Student: The target is a HAD family hydrolase, with this sequence: MTNASSDTERNIFFDVDYTLLGVDGSLRPLAREILQRLVDDGHQLYIWSGNGIRWRDIRKHDLESLVIDCIEKPVSDYVNAVAIMDVKPDLVVDDDLEIVAALGGVWARTYYFPNSRDTGMEDIYRVIQEWAQHGLSDDPQFRAPSRSL

The starting minibinder is: SRDERRLEKLEEMVDQFVEFLEEEFGDISESKKNRIVKMFLSVYKAGVALFGEDDLDLDVDKFIKDNFEGLSPDEAFEALVDIMRKLRRLRRRR

A model of the two together, with the target as the first chain:
């Protein structure tokens, strides 16, 4: 509750495929728990995907109450594309380094196959906590945006 | 089970594909390698959706030889994009 953010709610945009869901559409270990913790921390969570509006997948995994909206992800030119969106990410979580490096965020390890021992969601949460507290993180998964340094 | 067998087959296919990428493009970045693998998986899933899993018997070595020999990593990615476009056109016809 205290010190969750400065004066502005933080928008975190999560990729779906290979970030939250594996190749078979199964949910990454602890994804629901971690998304809930991020909401409890005061973050605004959005889903975006290059494969359309993913409400069906979000609802299938009972994540609807944790997500404000599902948006279609730009295919390229990320900085300019985001600039004209109604809601902009403060941080993105994605296994694709190009978008993370462009917009700033967490470069998630790619989650291909179901693996009950995967720690990717815990790593993502830790990096987001460091970023929320300090404006950055020393973790190798963290990327500052390409122009705002 | 059928789901377990399908996942094991997918994992073997990806392992074979990754091995090819590492041997052919030895200095390829992890980011670029993952991008190509993800596009391959998209193409495979689109093929399964169009033709059915039982009818789609993909030989990974042959697929690689038919589509990727002599290409750069960027060309390999674009070859997969082209295949995906063709598969999407086939789905729209019906």
């Amino acid at each position: 509750m205290t010190n969750a953010s400065s004066d502005t709610e933080r928008n975190i945009f999560f990729d779906v495929d290979y970030t939250l869901l594996g190749v078979d559409g199964s949910l990454r270990p602890l994804a629901r728990e971690i998304l809930q913790r991020l909401v409890d921390d005061g973050h605004q969570l959005y889903i975006w995907s290059g494969n359309g509006i993913r409400w069906r997948d979000i609802r299938k995994h009972d994540l609807e109450s944790l997500v404000i909206d599902c948006i279609e992800k730009p295919v390229s030119d990320y900085v300019n594309a985001v600039a004209i969106m109604d809601v902009k990410p403060d941080l993105v979580v994605d296994d694709d380094l190009e978008i993370v490096a462009a917009l700033g965020g967490v470069w998630a390890r790619t989650y291909y196959f179901p693996n009950s021992r995967d720690t990717g969601m815990e790593d993502i949460y830790r990096v987001i906590q460091e970023w929320a507290q300090h404006g950055l993180s020393d973790d190798p998964q963290f990327r500052a945006p390409s122009r705002s340094l | 089970s059928r789901d377990e067998r399908r996942l094991e087959k997918l994992e073997e296919m990806v392992d074979q594909f990754v091995e090819f990428l590492e041997e052919e493009f030895g200095d390829i970045s992890e980011s670029k390698k993952n991008r190509i693998v993800k596009m391959f998986l998209s193409v495979y899933k689109a093929g399964v959706a169009l033709f059915g899993e039982d009818d789609l018997d993909l030989d990974v070595d042959k697929f690689i030889k038919d589509n990727f020999e002599g290409l750069s990593p960027d060309e390999a990615f674009e070859a997969l994009v082209d295949i995906m476009r063709k598969l999407r056109r086939l789905r729209r016809r019906r």

Tutor: Every structure and binding outcome we discuss comes from computation, not from experimental measurement.

Student: The first round is Glu11→Val, in the binder's first helix, where the glutamate rests against the target's Phe113. Is it tolerated without loss of affinity?

Tutor: No, predicted affinity is lost, so the starting design remains the parent, the one we build on. The variant has no reliably modelled placement. Valine is short and branches next to the backbone, so it may both reach Phe113 less easily and suit the helix less well.

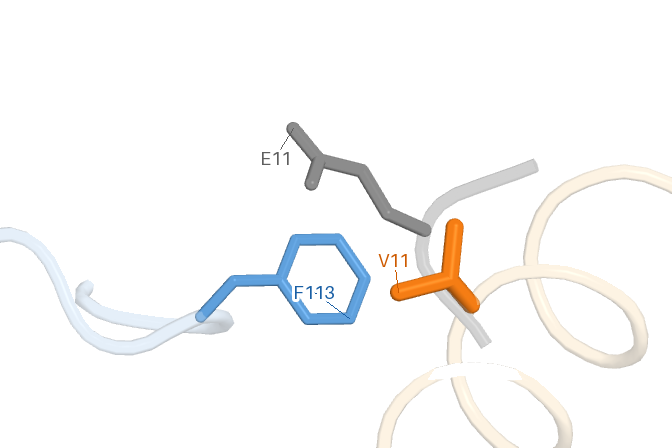
Glu11→Val beside the target's Phe113, with the old side chain in gray, the new one in orange and the target residue in blue. In every panel, a dashed line is a polar contact in that particular model; only those that persist from model to model count as bonds in the text.

Student: Asp15, also in the first helix, has no steady contact with the target. Does Asp15→Glu gain or lose affinity compared with the parent?

Tutor: It gains predicted affinity and becomes the parent. Glu15 makes no steady contact either, but the binder's Leu10 now meets the target's Val23. Glutamate favors helices more than aspartate does, so it may help indirectly by steadying this one.

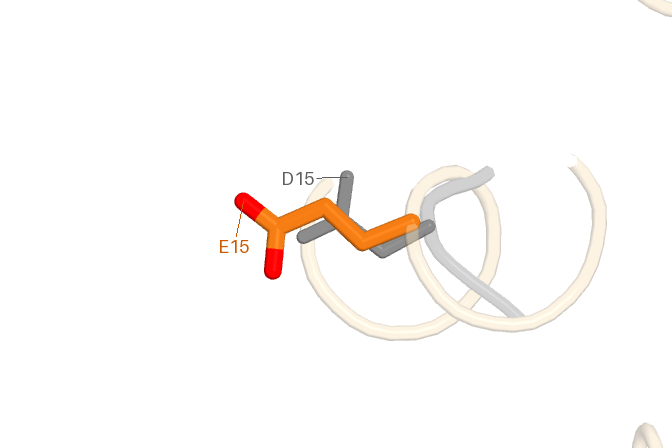
Asp15→Glu, with no target residue near enough to be drawn.

Student: The binder's Leu7, in the same helix, lies against the target's Asp24 and Pro114. Is the Leu7→Ile variant a weaker or stronger partner?

Tutor: Far weaker, the prediction suggests, and its position on the target is uncertain. Isoleucine matches leucine in size and is similarly hydrophobic, which points to shape: branching nearer the backbone probably spoils the fit.

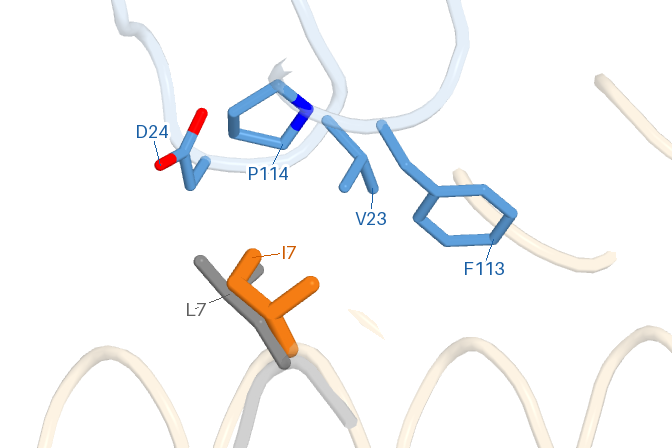
Leu7→Ile among the target's Val23, Asp24, Phe113 and Pro114.

Student: In the binder's second helix, Asn34 hydrogen-bonds to the target's Thr110 and Tyr112. What is the verdict on Asn34→Met: tighter, looser or the same?

Tutor: Much looser, as modelled, with no dependable bound arrangement. Methionine lacks the amide that lets asparagine donate and accept hydrogen bonds, and losing those bonds is the likely cost.

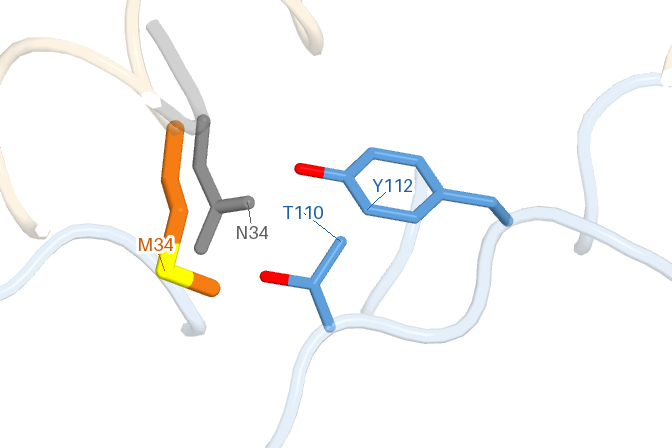
Asn34→Met next to the target's Thr110 and Tyr112.

Student: Val37, in the second helix, leans on the target's Tyr112. Which binds more tightly, the Val37→Leu variant or the parent?

Tutor: The parent is predicted to, by a wide margin. Leu37 still touches Tyr112, so the contacts alone don't explain the drop. Perhaps the space beside the ring is too tight for a larger side chain to sit comfortably.

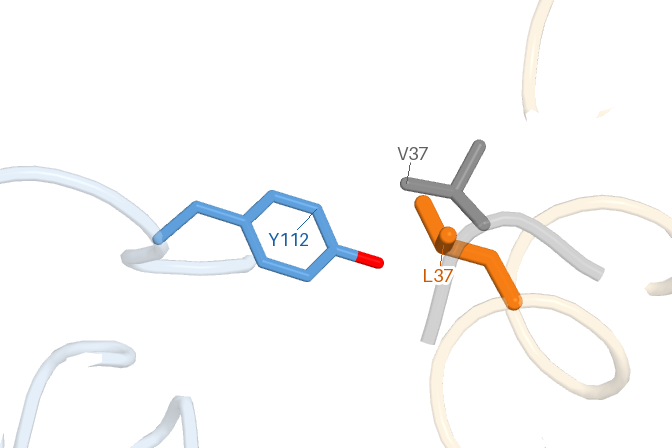
Val37→Leu beside the target's Tyr112.

Student: Leu7→Glu puts a charge in place of the leucine that touches the target's Asp24 and Pro114. Is that tolerated?

Tutor: No, much of the computed affinity is lost, and no trustworthy complex emerges. Glutamate probably offers Pro114 a poorer nonpolar surface, and its negative charge may be repelled by Asp24.

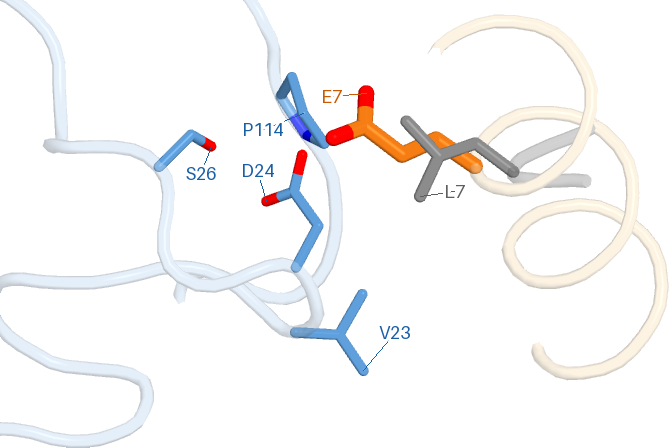
Leu7→Glu laid onto the parent's pose, with the target's Val23, Asp24, Ser26 and Pro114.

Student: Lys38, in the binder's second helix, lies along the target's Tyr18 and Tyr112 and forms a salt bridge with its Asp95. Does Lys38→Met gain or lose affinity?

Tutor: It loses a great deal in the prediction, and the binder can't be placed with confidence. Methionine resembles lysine's long hydrocarbon stem but has no charge, which suggests that the pairing with Asp95 matters.

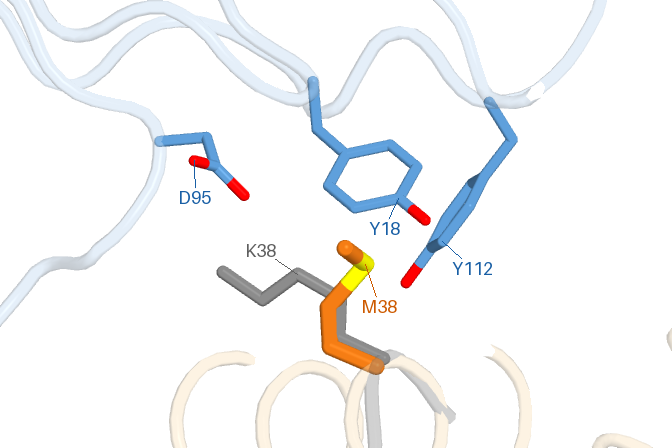
Lys38→Met laid onto the parent's pose, with the target's Tyr18, Asp95 and Tyr112.

Student: Further along that helix, Lys45 hydrogen-bonds to the backbone of the target's Val23. Does Lys45→Gln make a weaker or stronger partner?

Tutor: A much weaker one, it appears from the modelling, with no settled binding position. Glutamine can also donate a hydrogen bond, but it is shorter and neutral. It may fall short of that backbone, or miss an attraction to the target's nearby Asp24.

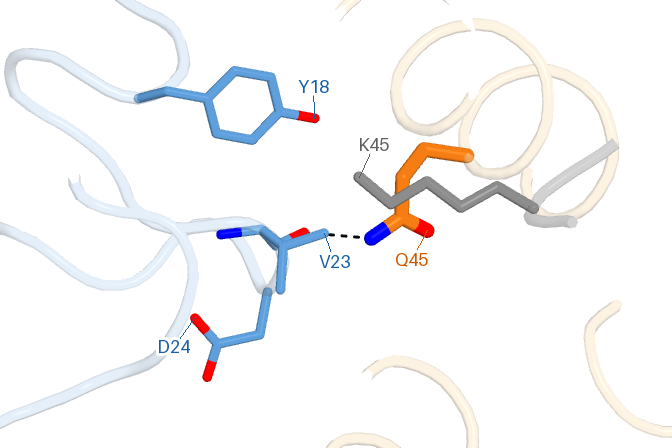
Lys45→Gln near the target's Tyr18, Val23 and Asp24.

Student: The binder's Leu41, also in the second helix, nestles against the target's Tyr18, Val23 and Tyr112. Is binding tighter, looser or the same with Leu41→Met?

Tutor: Far looser, by prediction, and the complex is too uncertain to read contacts from. Methionine is hydrophobic too, but it is slimmer and more flexible, so it may fill this patch less snugly than leucine's forked tip.

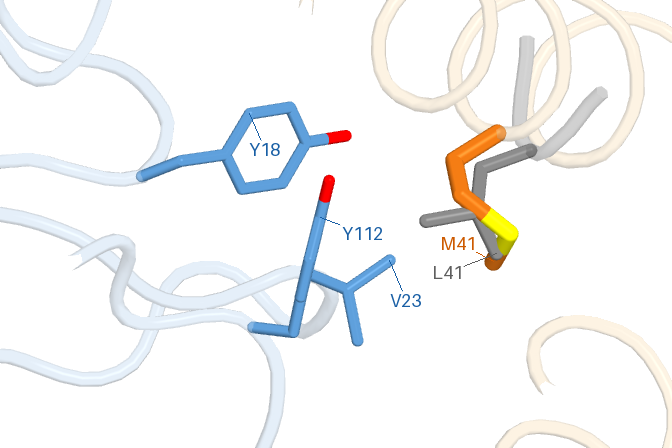
Leu41→Met with the target's Tyr18, Val23 and Tyr112.

Student: Ser31, early in the second helix, sits against the target's Leu97. Compare Ser31→Thr with the parent: which binds more tightly?

Tutor: The parent does, and the computed gap is large. Thr31 only grazes the target's Leu97 and Trp107. Elsewhere the binder's Arg88 gains a hydrogen bond to the backbone of the target's Gly50, without rescuing the variant. Threonine's extra methyl group may stop this end of the helix from seating closely.

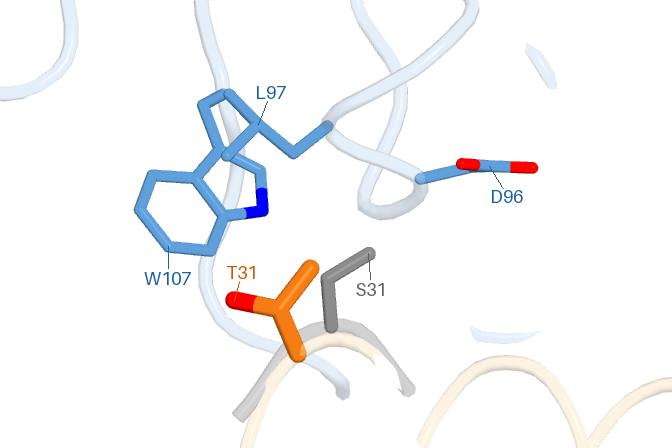
Ser31→Thr near the target's Asp96, Leu97 and Trp107.

Student: Lys45→Tyr replaces the lysine that bonds to the backbone of the target's Val23 with an aromatic residue. Is it tolerated without loss of affinity?

Tutor: No, predicted affinity falls sharply, and the variant finds no convincing placement. Tyrosine has length and a hydroxyl, but its rigid ring may aim that donor poorly. Like glutamine, it also gives up the positive charge.

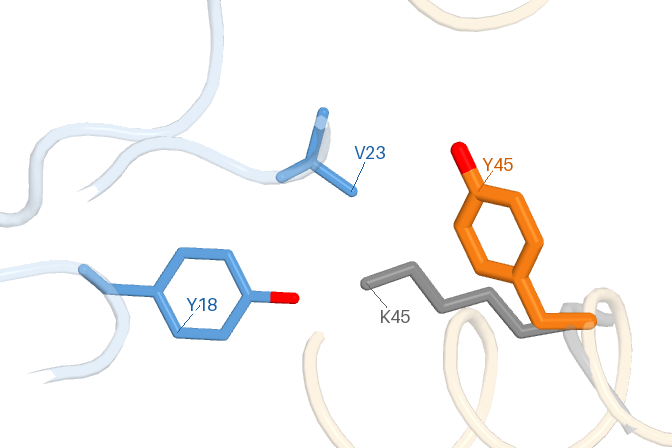
Lys45→Tyr laid onto the parent's pose, with the target's Tyr18 and Val23.

Student: Glu11→Arg reverses the charge of the first-helix residue resting on the target's Phe113. Does this variant gain or lose affinity?

Tutor: It gains modelled affinity, so the parent now carries Asp15→Glu/Glu11→Arg. Arg11 keeps the contact with Phe113 and adds no new partner, so the reason is uncertain. Its long, helix-friendly side chain may cover the ring in a way valine's cannot, and a positive charge may suit a site rich in acidic residues.

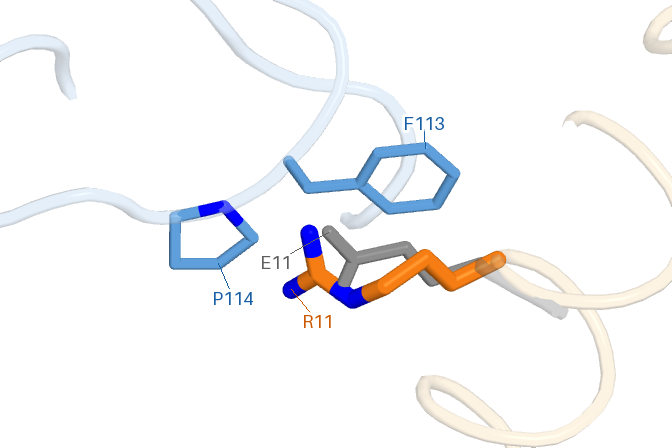
Glu11→Arg beside the target's Phe113 and Pro114.

Student: The next round applies Val37→Leu to this new parent, where the valine still touches the target's Tyr112. Is the variant a weaker or stronger partner?

Tutor: Again it is predicted to be far weaker. Leu37 stays against Tyr112, but the binder shifts: its Leu10 parts from the target's Phe113, and its Ser31 from the target's Leu97. The extra bulk plausibly acts as a wedge, disturbing contacts on both helices.

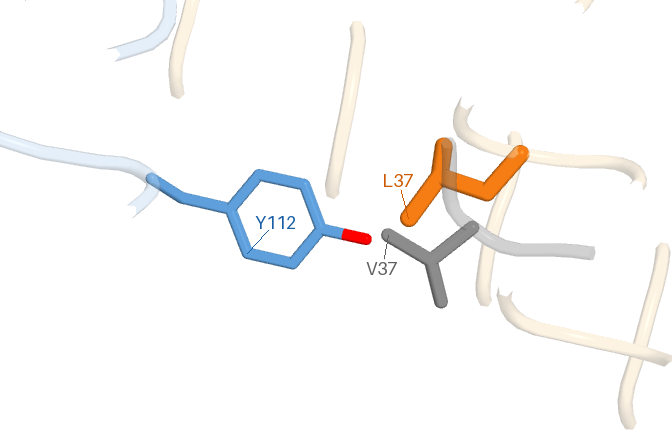
Val37→Leu shown with the target's Tyr112.

Student: Ser42, in the binder's second helix, makes no lasting contact with the target. What is the verdict on Ser42→Ala?

Tutor: Tighter, as computed, and the change joins the parent. Ala42 has no lasting contact either, so the contacts don't account for the gain. Alanine favors a helix more than serine does, and may steady the stretch carrying the binder's Lys38, Leu41 and Lys45.

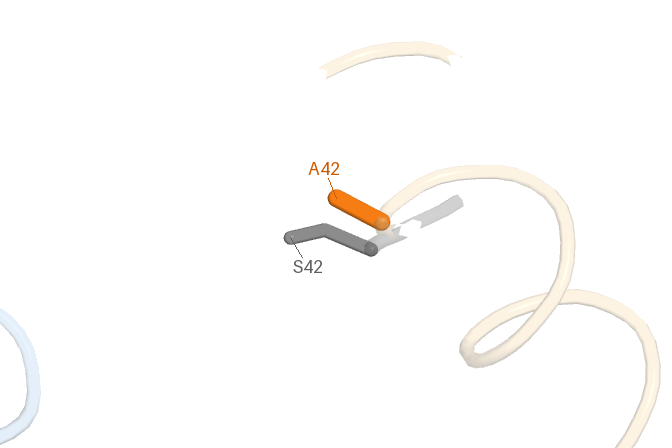
Ser42→Ala, with no target residue close enough to appear.

Student: Lys38→Tyr replaces the lysine that pairs with the target's Asp95 and lies along its Tyr18 and Tyr112. Which binds more tightly, variant or parent?

Tutor: The parent, by a long way in the prediction. The variant has no reliable bound structure. A ring might seem at home beside other tyrosines, but it can't form the salt bridge and may be too broad for the space.

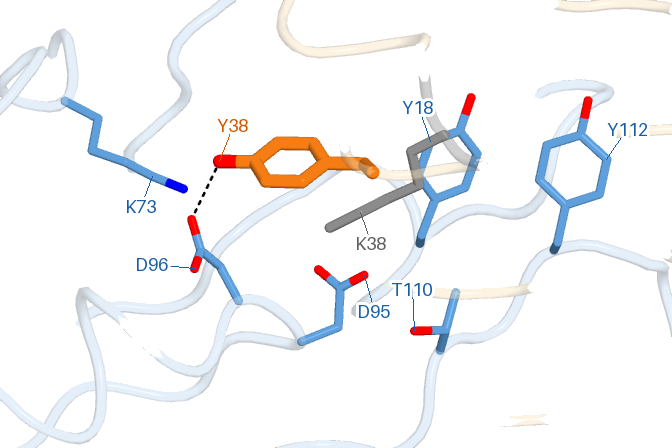
Lys38→Tyr among target residues including Tyr18, Asp95, Asp96 and Tyr112.

Student: Lys38→Val puts a small hydrophobic residue at that same spot by the target's Tyr18, Tyr112 and Asp95. Is it tolerated?

Tutor: No, the expected loss of affinity is large. Val38 still touches both tyrosines, but the salt bridge is gone. Taken with methionine and tyrosine, this suggests that nonpolar contact can't stand in for a positive charge that reaches Asp95.

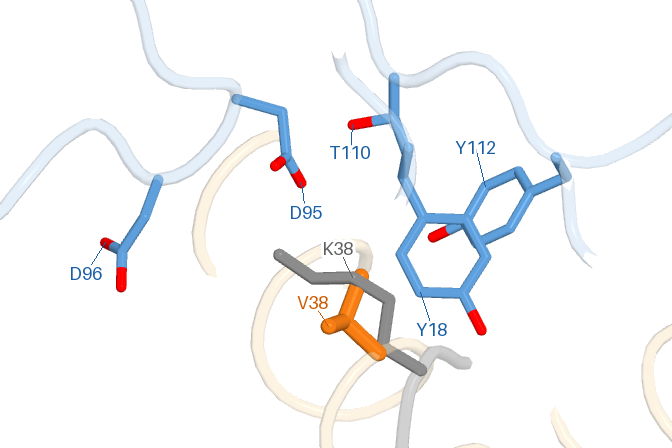
Lys38→Val with the target's Tyr18, Asp95, Asp96, Thr110 and Tyr112.

Student: Val37→Phe puts a ring where the binder's valine meets the target's Tyr112. Does it gain or lose affinity against the parent?

Tutor: It loses heavily in the modelling, and its placement is unresolved, so the parent stays. Phenylalanine is larger still than leucine, which fits the idea that there is little room beside Tyr112.

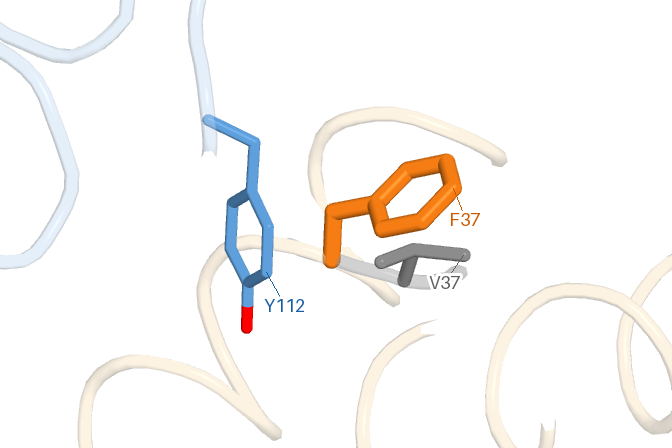
Val37→Phe next to the target's Tyr112.

Student: Which design comes out best overall?

Tutor: The one carrying Glu11→Arg/Asp15→Glu/Ser42→Ala. It is predicted to bind far better than the starting design, and its interface is modelled with confidence.

Its sequence is: SRDERRLEKLREMVEQFVEFLEEEFGDISESKKNRIVKMFLAVYKAGVALFGEDDLDLDVDKFIKDNFEGLSPDEAFEALVDIMRKLRRLRRRR

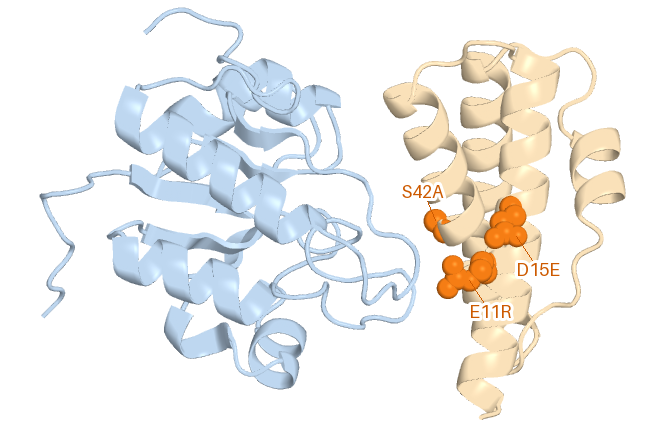
The whole final complex, with the target in pale blue, the binder in pale orange and the side chains of Glu11→Arg/Asp15→Glu/Ser42→Ala as orange spheres.

Student: So what does this target want from a binder?

Tutor: The predictions favor two helices fitted closely against a site made mostly of loops. On the binder's first helix, Leu7, Leu10, Arg11 and Val14 gather around the target's Phe113, with Leu7 also reaching its Asp24 and Pro114, and Leu10 its Val23. Position 7 prefers leucine to isoleucine or glutamate. Position 11 does best with long, positive arginine and worst with valine.

On the second helix, they favor small Ser31 against the target's Leu97, compact Val37 against its Tyr112, and Leu41 in the patch formed by its Tyr18, Val23 and Tyr112. The polar anchors are the amide of Asn34 for the target's Thr110 and Tyr112, the charge of Lys38 for its Asp95, and the long, flexible donor Lys45 for the backbone of its Val23.

They count against adding bulk at binder positions 31 or 37, replacing those polar anchors, or assuming that a similar hydrophobic residue can stand in for leucine at 7 or 41. Away from direct contact, they favor helix-friendly residues, such as glutamate at 15 and alanine at 42, which probably help hold the contacting side chains in place.